# Side-chain swaps in a minibinder for FliJ

The target was the flagellar protein FliJ from Candidatus Brocadiales, and the binder was a 94-residue miniprotein. All structures and binding effects described here were computed, and none were measured.

Target sequence: MAESAKFHFKLEPLLNKERIYEEECVVRLRAVQEIFLNEKIELENINKRKLASQSELASKKRLKITATELATYEDYFVNLAVSMDVSKSRIQEISIALNTVQEELIGIVKKRKGLEKLRDKWEEEHKEYLEHLSNKEMDDIGMIKFNNKLVDENGQD

Starting design: SPSNSRVEAQIALVEEILRRSERTPRRPPRLRRRLLRKILEALRLLRDADPEERERYREHIELLAIVYLVVFGRSPNSSPDEEEDREEIRAIVQ

Structure prediction before any mutation:
Amino acid sequence: MAESAKFHFKLEPLLNKERIYEEECVVRLRAVQEIFLNEKIELENINKRKLASQSELASKKRLKITATELATYEDYFVNLAVSMDVSKSRIQEISIALNTVQEELIGIVKKRKGLEKLRDKWEEEHKEYLEHLSNKEMDDIGMIKFNNKLVDENGQD
Amino acid sequence: SPSNSRVEAQIALVEEILRRSERTPRRPPRLRRRLLRKILEALRLLRDADPEERERYREHIELLAIVYLVVFGRSPNSSPDEEEDREEIRAIVQ
Repeated sequence: MAESAKFHFKLEPLLNKERIYEEECVVRLRAVQEIFLNEKIELENINKRKLASQSELASKKRLKITATELATYEDYFVNLAVSMDVSKSRIQEISIALNTVQEELIGIVKKRKGLEKLRDKWEEEHKEYLEHLSNKEMDDIGMIKFNNKLVDENGQD
Repeated sequence: SPSNSRVEAQIALVEEILRRSERTPRRPPRLRRRLLRKILEALRLLRDADPEERERYREHIELLAIVYLVVFGRSPNSSPDEEEDREEIRAIVQ
């Protein structure tokens, strides 16, 4: 009776493991989010360099440009286009990874909340069991007192 | 070529990781295999690359490997095989 008065959640180690998993998943999510942001900034910077160079070329064309100068700009634009394509491809892969980690986190949180709800349920059931045992004990005490009163009134041995 | 021996070893390693991944479709298998295939493609391009292009391919492989390590490297549900794969991918970055 007294030994079972305290509630001990048998799955507490599992709940603690899920909390650790959740914390680790949040760290991974933040890392992927940072990689995503940095790559988007890089693409933005490449586009800015492209626009600046296009404007510069337009100005030089109005003033007469040599074939060597034109070829240099054309080579640069080809290199920028490659860099932009590589950046866009990486952003796509990082976006897929981001969605994957987000879905993983949702699943982990769901499992943790499920275990917390189970803990609450078993704790309530334990309290109800203790109340039932306490009520039965009070009923037994009352029966003993009633029987003792009958014996005293009758004076039987 | 002796200069390609490390890259050839890395190619073989990623091919083996891909082969193993087909037999253990853990979460999430499509993204995992997709990233491994892209790393493998980039390694093959590095092997065949002109000296001028090699650094660009190394940088690309490094980023893809980092994304793999972030997404798959710290799962508490990782099998020993997945942890071994993670360490092998980490070696590519280093």

The starting design lay against the target's helices. From binder helix 2, L31 touched target A97 and T100, while R34 and K38 formed salt bridges with target E93. Binder helix 3 ran from target V82 and R90 to R28, A31, V32 and V101, and the following loop reached target Y21.

Each step changed the best design so far, called the parent. Swaps always name binder residues.

## Step 1: R56F

R56, in helix 3, rested against target V82. Predicted affinity for the R56F variant stayed about the same, so the parent was kept. The ring met target V86 instead, apparently trading one modest nonpolar contact for another.

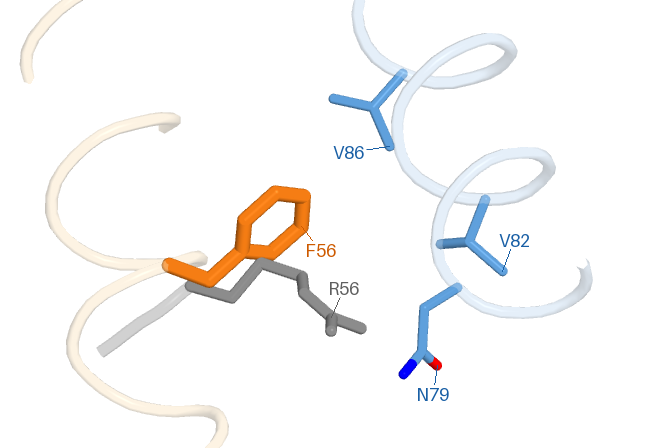
R56F near target N79, V82 and V86, with the old side chain gray, the new one orange and target residues blue. Each close-up shows one of several predicted models, with close polar atoms joined by dashes; the discussion ignores those that don't recur across predictions.

## Step 2: K38P and V71I

K38, in helix 2, paired with target E93. V71, in helix 3, touched target V101 and made a backbone hydrogen bond to target R28. With both swaps introduced, the predicted verdict was impairment, and the parent stayed. The variant could not be placed reliably. Proline removes the charge and can disrupt a helix, but the larger isoleucine may also have contributed.

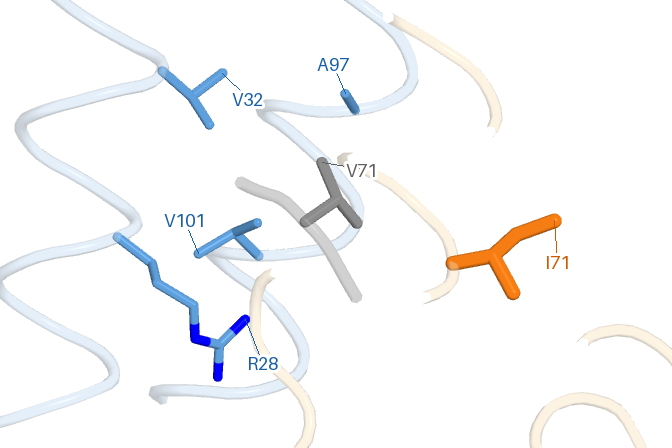
V71I overlaid on the parent's pose, with target R28, V32, A97 and V101.

## Step 3: V67L

V67, in helix 3, only grazed target I94 and A97. Modelled binding of the V67L variant was stronger than the parent's, and it became the new parent. Leucine reached target I35 and I94, probably filling a hydrophobic space that valine was too short for. Binder L63 also gained contact with target I94, and binder E59 a backbone hydrogen bond to target R90.

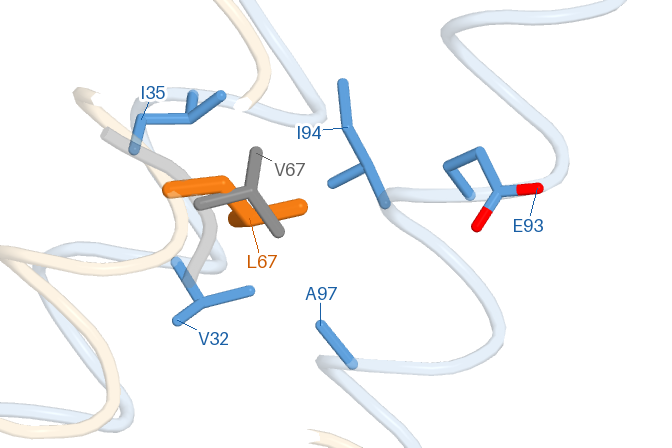
V67L among target V32, I35, E93, I94 and A97.

## Step 4: R56E and N77I

R56 now leaned on target V86, and the loop residue N77 brushed target Y21. This double mutant was classed as reducing predicted affinity and was dropped. I77 settled against target Y21, but E56 only skimmed target S83, V86 and R90, and binder E59 lost its hydrogen bond. Loosening at that end may have outweighed the loop contact, though neither swap was tested alone.

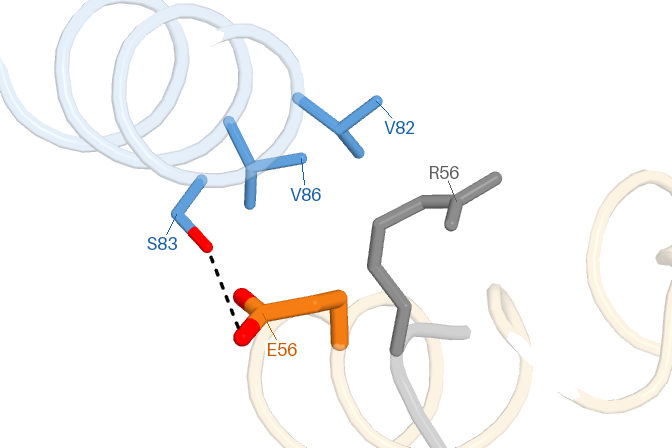
R56E beside target V82, S83 and V86.

## Step 5: V70D

V70, in helix 3, sat against target A31 and I35. With V70D, predicted binding weakened sharply, and the parent was retained. No dependable pose emerged. Burying a carboxylate against nonpolar side chains costs it its water, which likely explains the loss.

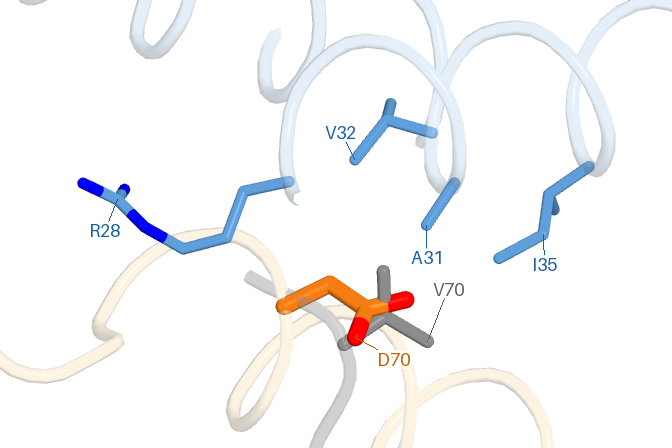
V70D with target R28, A31, V32 and I35.

## Step 6: L31P

L31, in helix 2, contacted target A97 and T100. What L31P did to predicted binding was improve it, and the swap was carried forward. Proline kept only the T100 contact. Elsewhere, binder L64 met target E93 and binder V71 met target T100, while binder V70 left target A31. A small resettling of the binder may be responsible, since proline's own contact does not explain the gain.

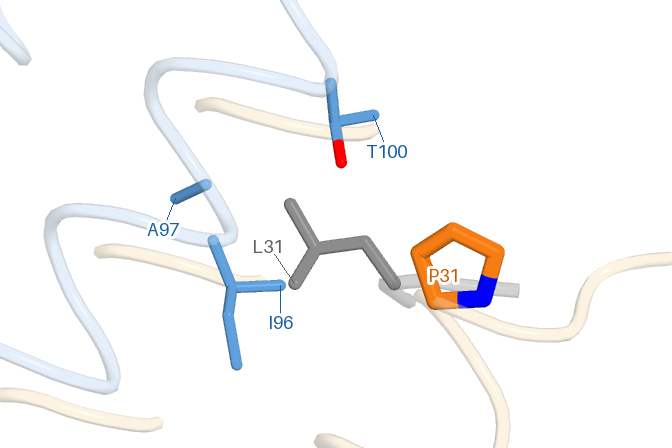
L31P near target I96, A97 and T100.

## Step 7: E52A and L67V

Both positions lay in helix 3, where E52 had no lasting target contact and L67 lay against target E93, I94 and A97. Predicted affinity fell steeply, and the variant was discarded. A52 likewise made no lasting contact, and V67 held only target I35. Binder H60 gained contact with target R90, but the binder lost the K38 salt bridge, the E59 hydrogen bond and L63's contact with target I94. Shortening residue 67 is the likelier cause, given step 3, although E52A was not isolated.

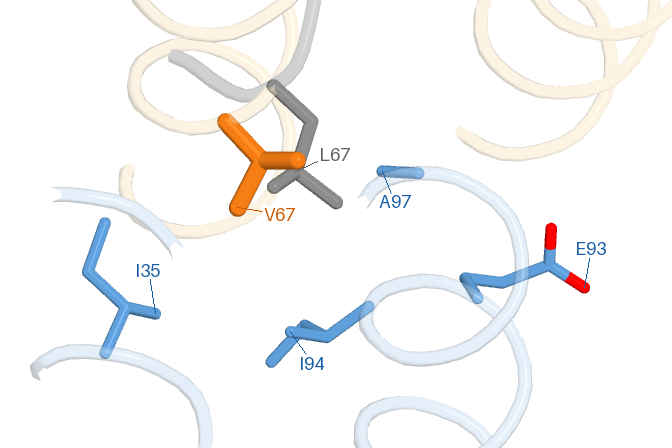
L67V with target I35, E93, I94 and A97.

## Step 8: R34Y and K38P

In helix 2, R34 touched target I96 and K38 formed its salt bridge with target E93. Introducing both swaps brought a severe predicted impairment, so the parent stood. The binder's position became uncertain. Removing both positive charges near target E93 and putting proline into the helix could each have contributed.

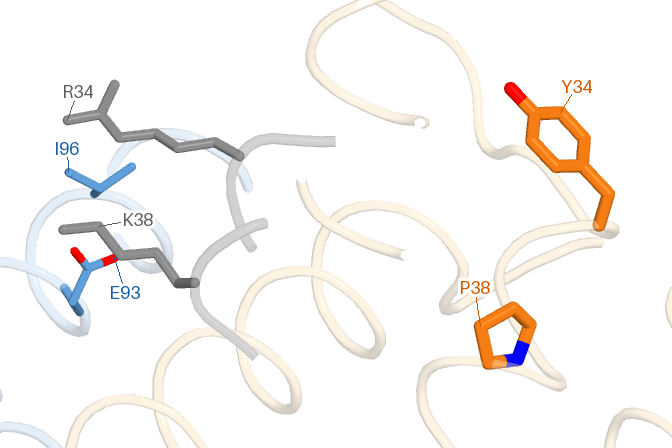
R34Y and K38P overlaid on the parent's pose, beside target E93 and I96.

## Step 9: P31H and L35S

P31 touched target T100, and L35, also in helix 2, lay just within reach of target E93. This variant's computed binding was far weaker than the parent's, and it was set aside. It had no trustworthy pose. Histidine may have fitted poorly, or serine may have removed support that leucine gave the binder's own fold.

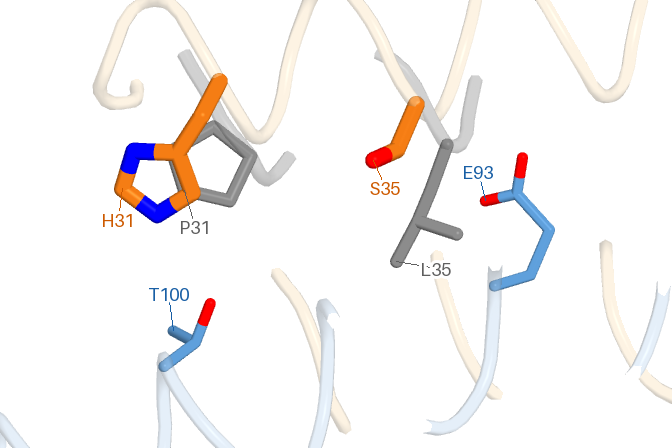
P31H and L35S overlaid on the parent's pose, near target E93 and T100.

## Step 10: L64P and V71L

In helix 3, L64 rested on target E93, while V71 touched target A97 and T100 and kept its backbone bond to target R28. The pair was classed as strongly reducing predicted affinity and was not kept. No reliable arrangement was found. A proline inside the main contact helix is the obvious suspect, but crowding by L71 cannot be excluded.

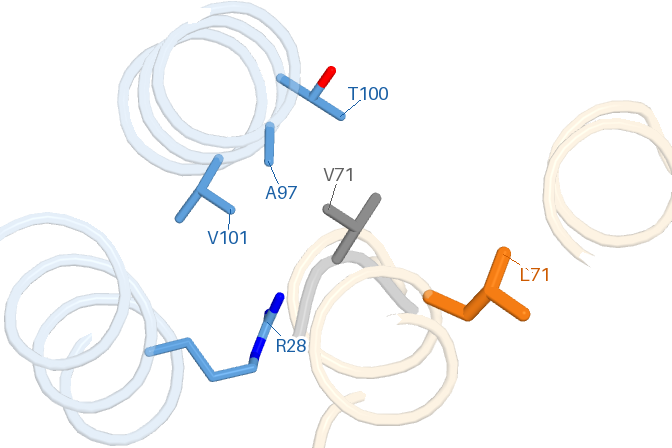
V71L overlaid on the parent's pose, with target R28, A97, T100 and V101.

## Step 11: L67A

L67 still lay against target E93, I94 and A97. With L67A, predicted binding weakened greatly, leaving the parent in place. The variant could not be docked with confidence. Alanine's lone methyl group presumably left the space that leucine filled largely empty.

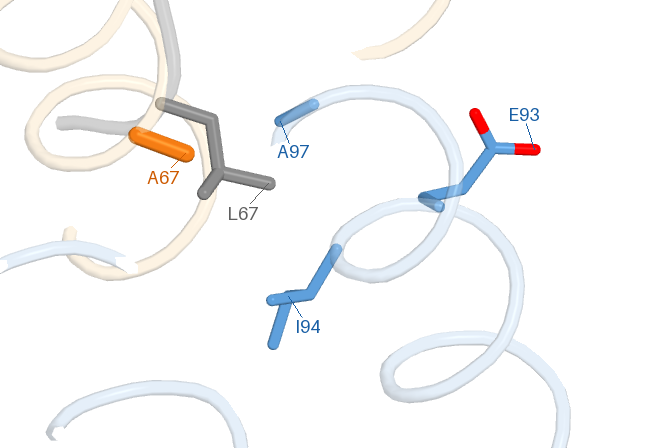
L67A facing target E93, I94 and A97.

## Step 12: L67F

The same leucine, bordered by target E93, I94 and A97, was replaced with phenylalanine. The effect on predicted binding was a large reduction, and leucine stayed. The pose was again unresolved. The rigid ring was probably too bulky, suggesting that this site selects for size and shape as well as hydrophobicity.

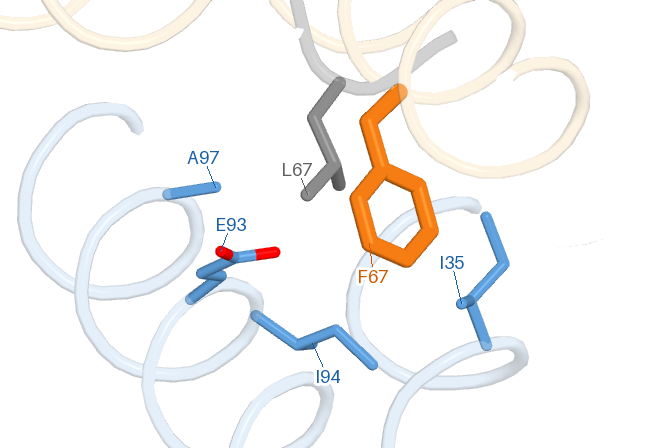
L67F among target I35, E93, I94 and A97.

## Step 13: H60F and P76E

H60, in helix 3, made only glancing contact with target R90, and P76, in the loop, lay against target Y21. Predicted affinity went up, and this variant became the parent. F60 spread across target S89, R90 and E93, while E76 kept the Y21 contact despite approaching the like charge of target E24. Binder R56 also met target V82, and binder F72 met target T100. The ring's broader packing is a plausible explanation, but the credit belongs to the pair.

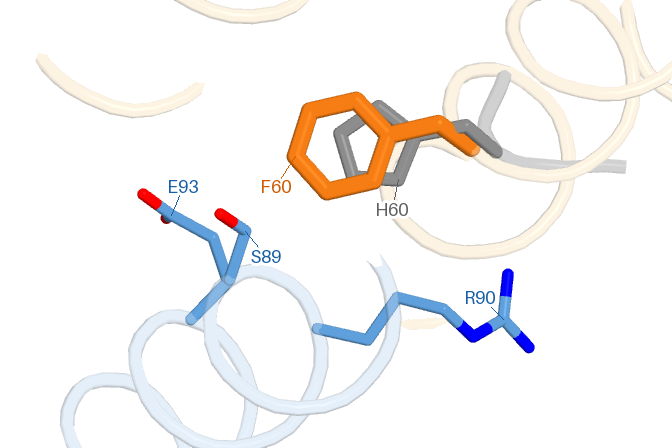
H60F with target S89, R90 and E93.

## Step 14: N77R

N77 now touched and hydrogen-bonded to target Y21. With N77R introduced, the predicted verdict was essentially no change, so asparagine remained. Arginine kept the contact without the hydrogen bond and formed a salt bridge with target E104. It also approached the positive target R28, and binder F72 lost target T100, so gains and losses may have cancelled.

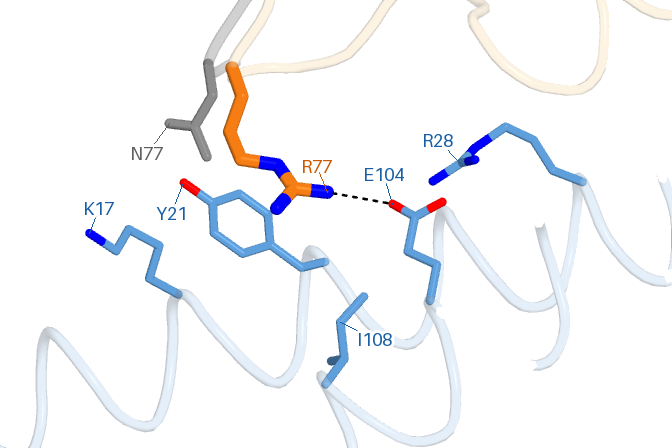
N77R among target K17, Y21, R28, E104 and I108.

## Step 15: P31Q and N77R

P31 touched target T100, and N77 was hydrogen-bonded to target Y21. The double variant's modelled binding was on par with the parent's, and it was not adopted. Q31 and R77 stayed against those same residues. Arginine's salt bridge did not reappear, suggesting that it was not a firm interaction.

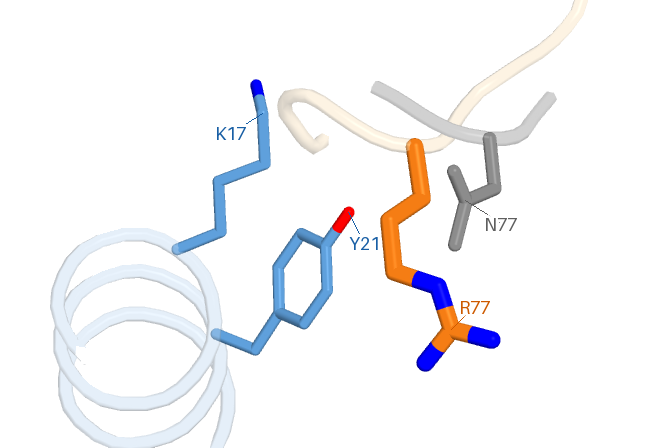
N77R beside target K17 and Y21.

## Step 16: P31Q

Here P31, resting on target T100, was changed alone. The mutant was classed as neutral for predicted affinity, and proline was retained. Glutamine made the same contact, so the gain in step 6 probably did not depend on proline's rigid ring.

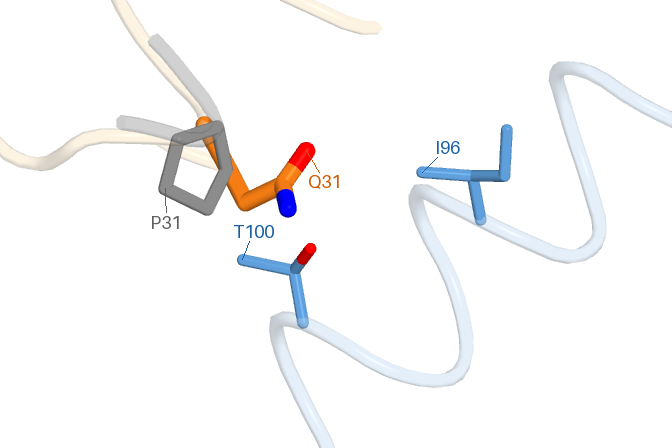
P31Q near target I96 and T100.

## Step 17: R34I and K38L

R34 and K38 both formed salt bridges with target E93. With these swaps, predicted binding weakened drastically, and the parent was kept. No convincing pose remained. The loss came without adding a proline, which suggests that the positive charge itself mattered, though neither residue was changed alone.

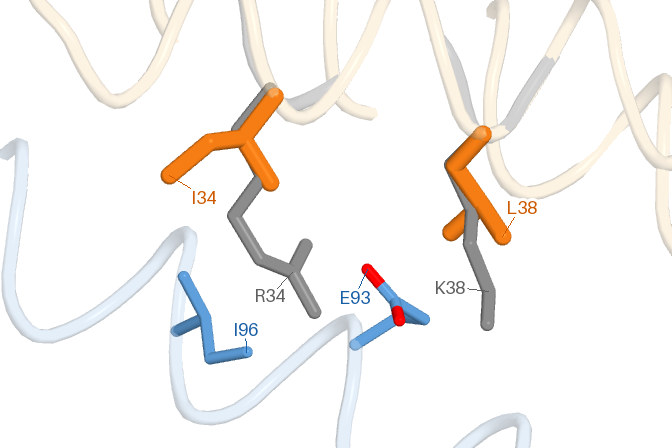
R34I and K38L overlaid on the parent's pose, beside target E93 and I96.

## Step 18: E59A

E59, in helix 3, made a backbone hydrogen bond to target R90. E59A did essentially nothing to predicted binding and was not carried forward. Alanine preserved the bond, although binder V70 lost contact with target R28. A bond made through the backbone presumably had little need of the glutamate side chain.

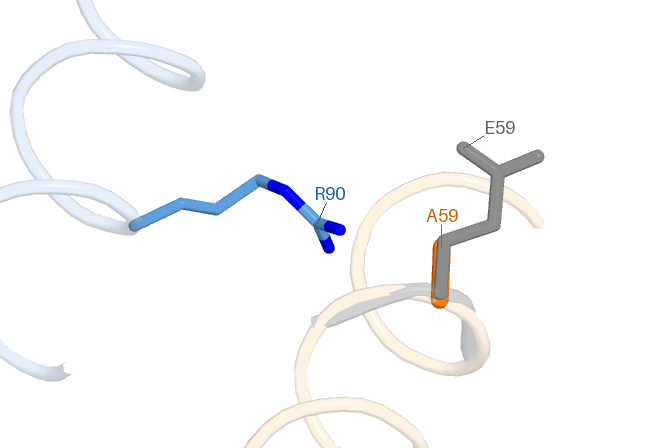
E59A next to target R90.

## The final design

The best design came from step 13 and carried L31P, H60F, V67L and P76E. Its predicted binding was far better than the starting design's, with a confidently modelled interface.

Final design: SPSNSRVEAQIALVEEILRRSERTPRRPPRPRRRLLRKILEALRLLRDADPEERERYREFIELLAILYLVVFGRSENSSPDEEEDREEIRAIVQ

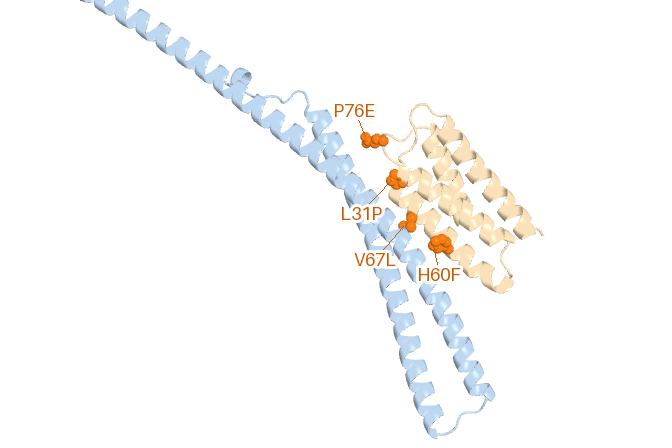
The final complex, with the target pale blue, the binder pale orange and side chains that differ from the start as orange spheres.

## What this target wants from a binder

The predictions favored an intact helix 3 with well-fitted nonpolar side chains. Binder position 67 needed leucine against target E93, I94 and A97, with smaller and larger residues faring worse. Around it, binder L63 covered target R90 and I94, V70 met target R28 and V32, and V71 met target A97, T100 and V101. Phenylalanine at binder position 60, over target S89, R90 and E93, was favored in combination with P76E.

In helix 2, the predictions favored keeping positive charge at binder positions 34 and 38, opposite target E93. Proline or glutamine served at position 31, beside target T100. There was also latitude at binder positions 56, 59 and 77, where phenylalanine, alanine and arginine, respectively, were neutral.

The predictions argued against aspartate at binder position 70 and against removing both partners of target E93. Proline at 38 or 64 also looked best avoided, although each was tried only alongside another swap.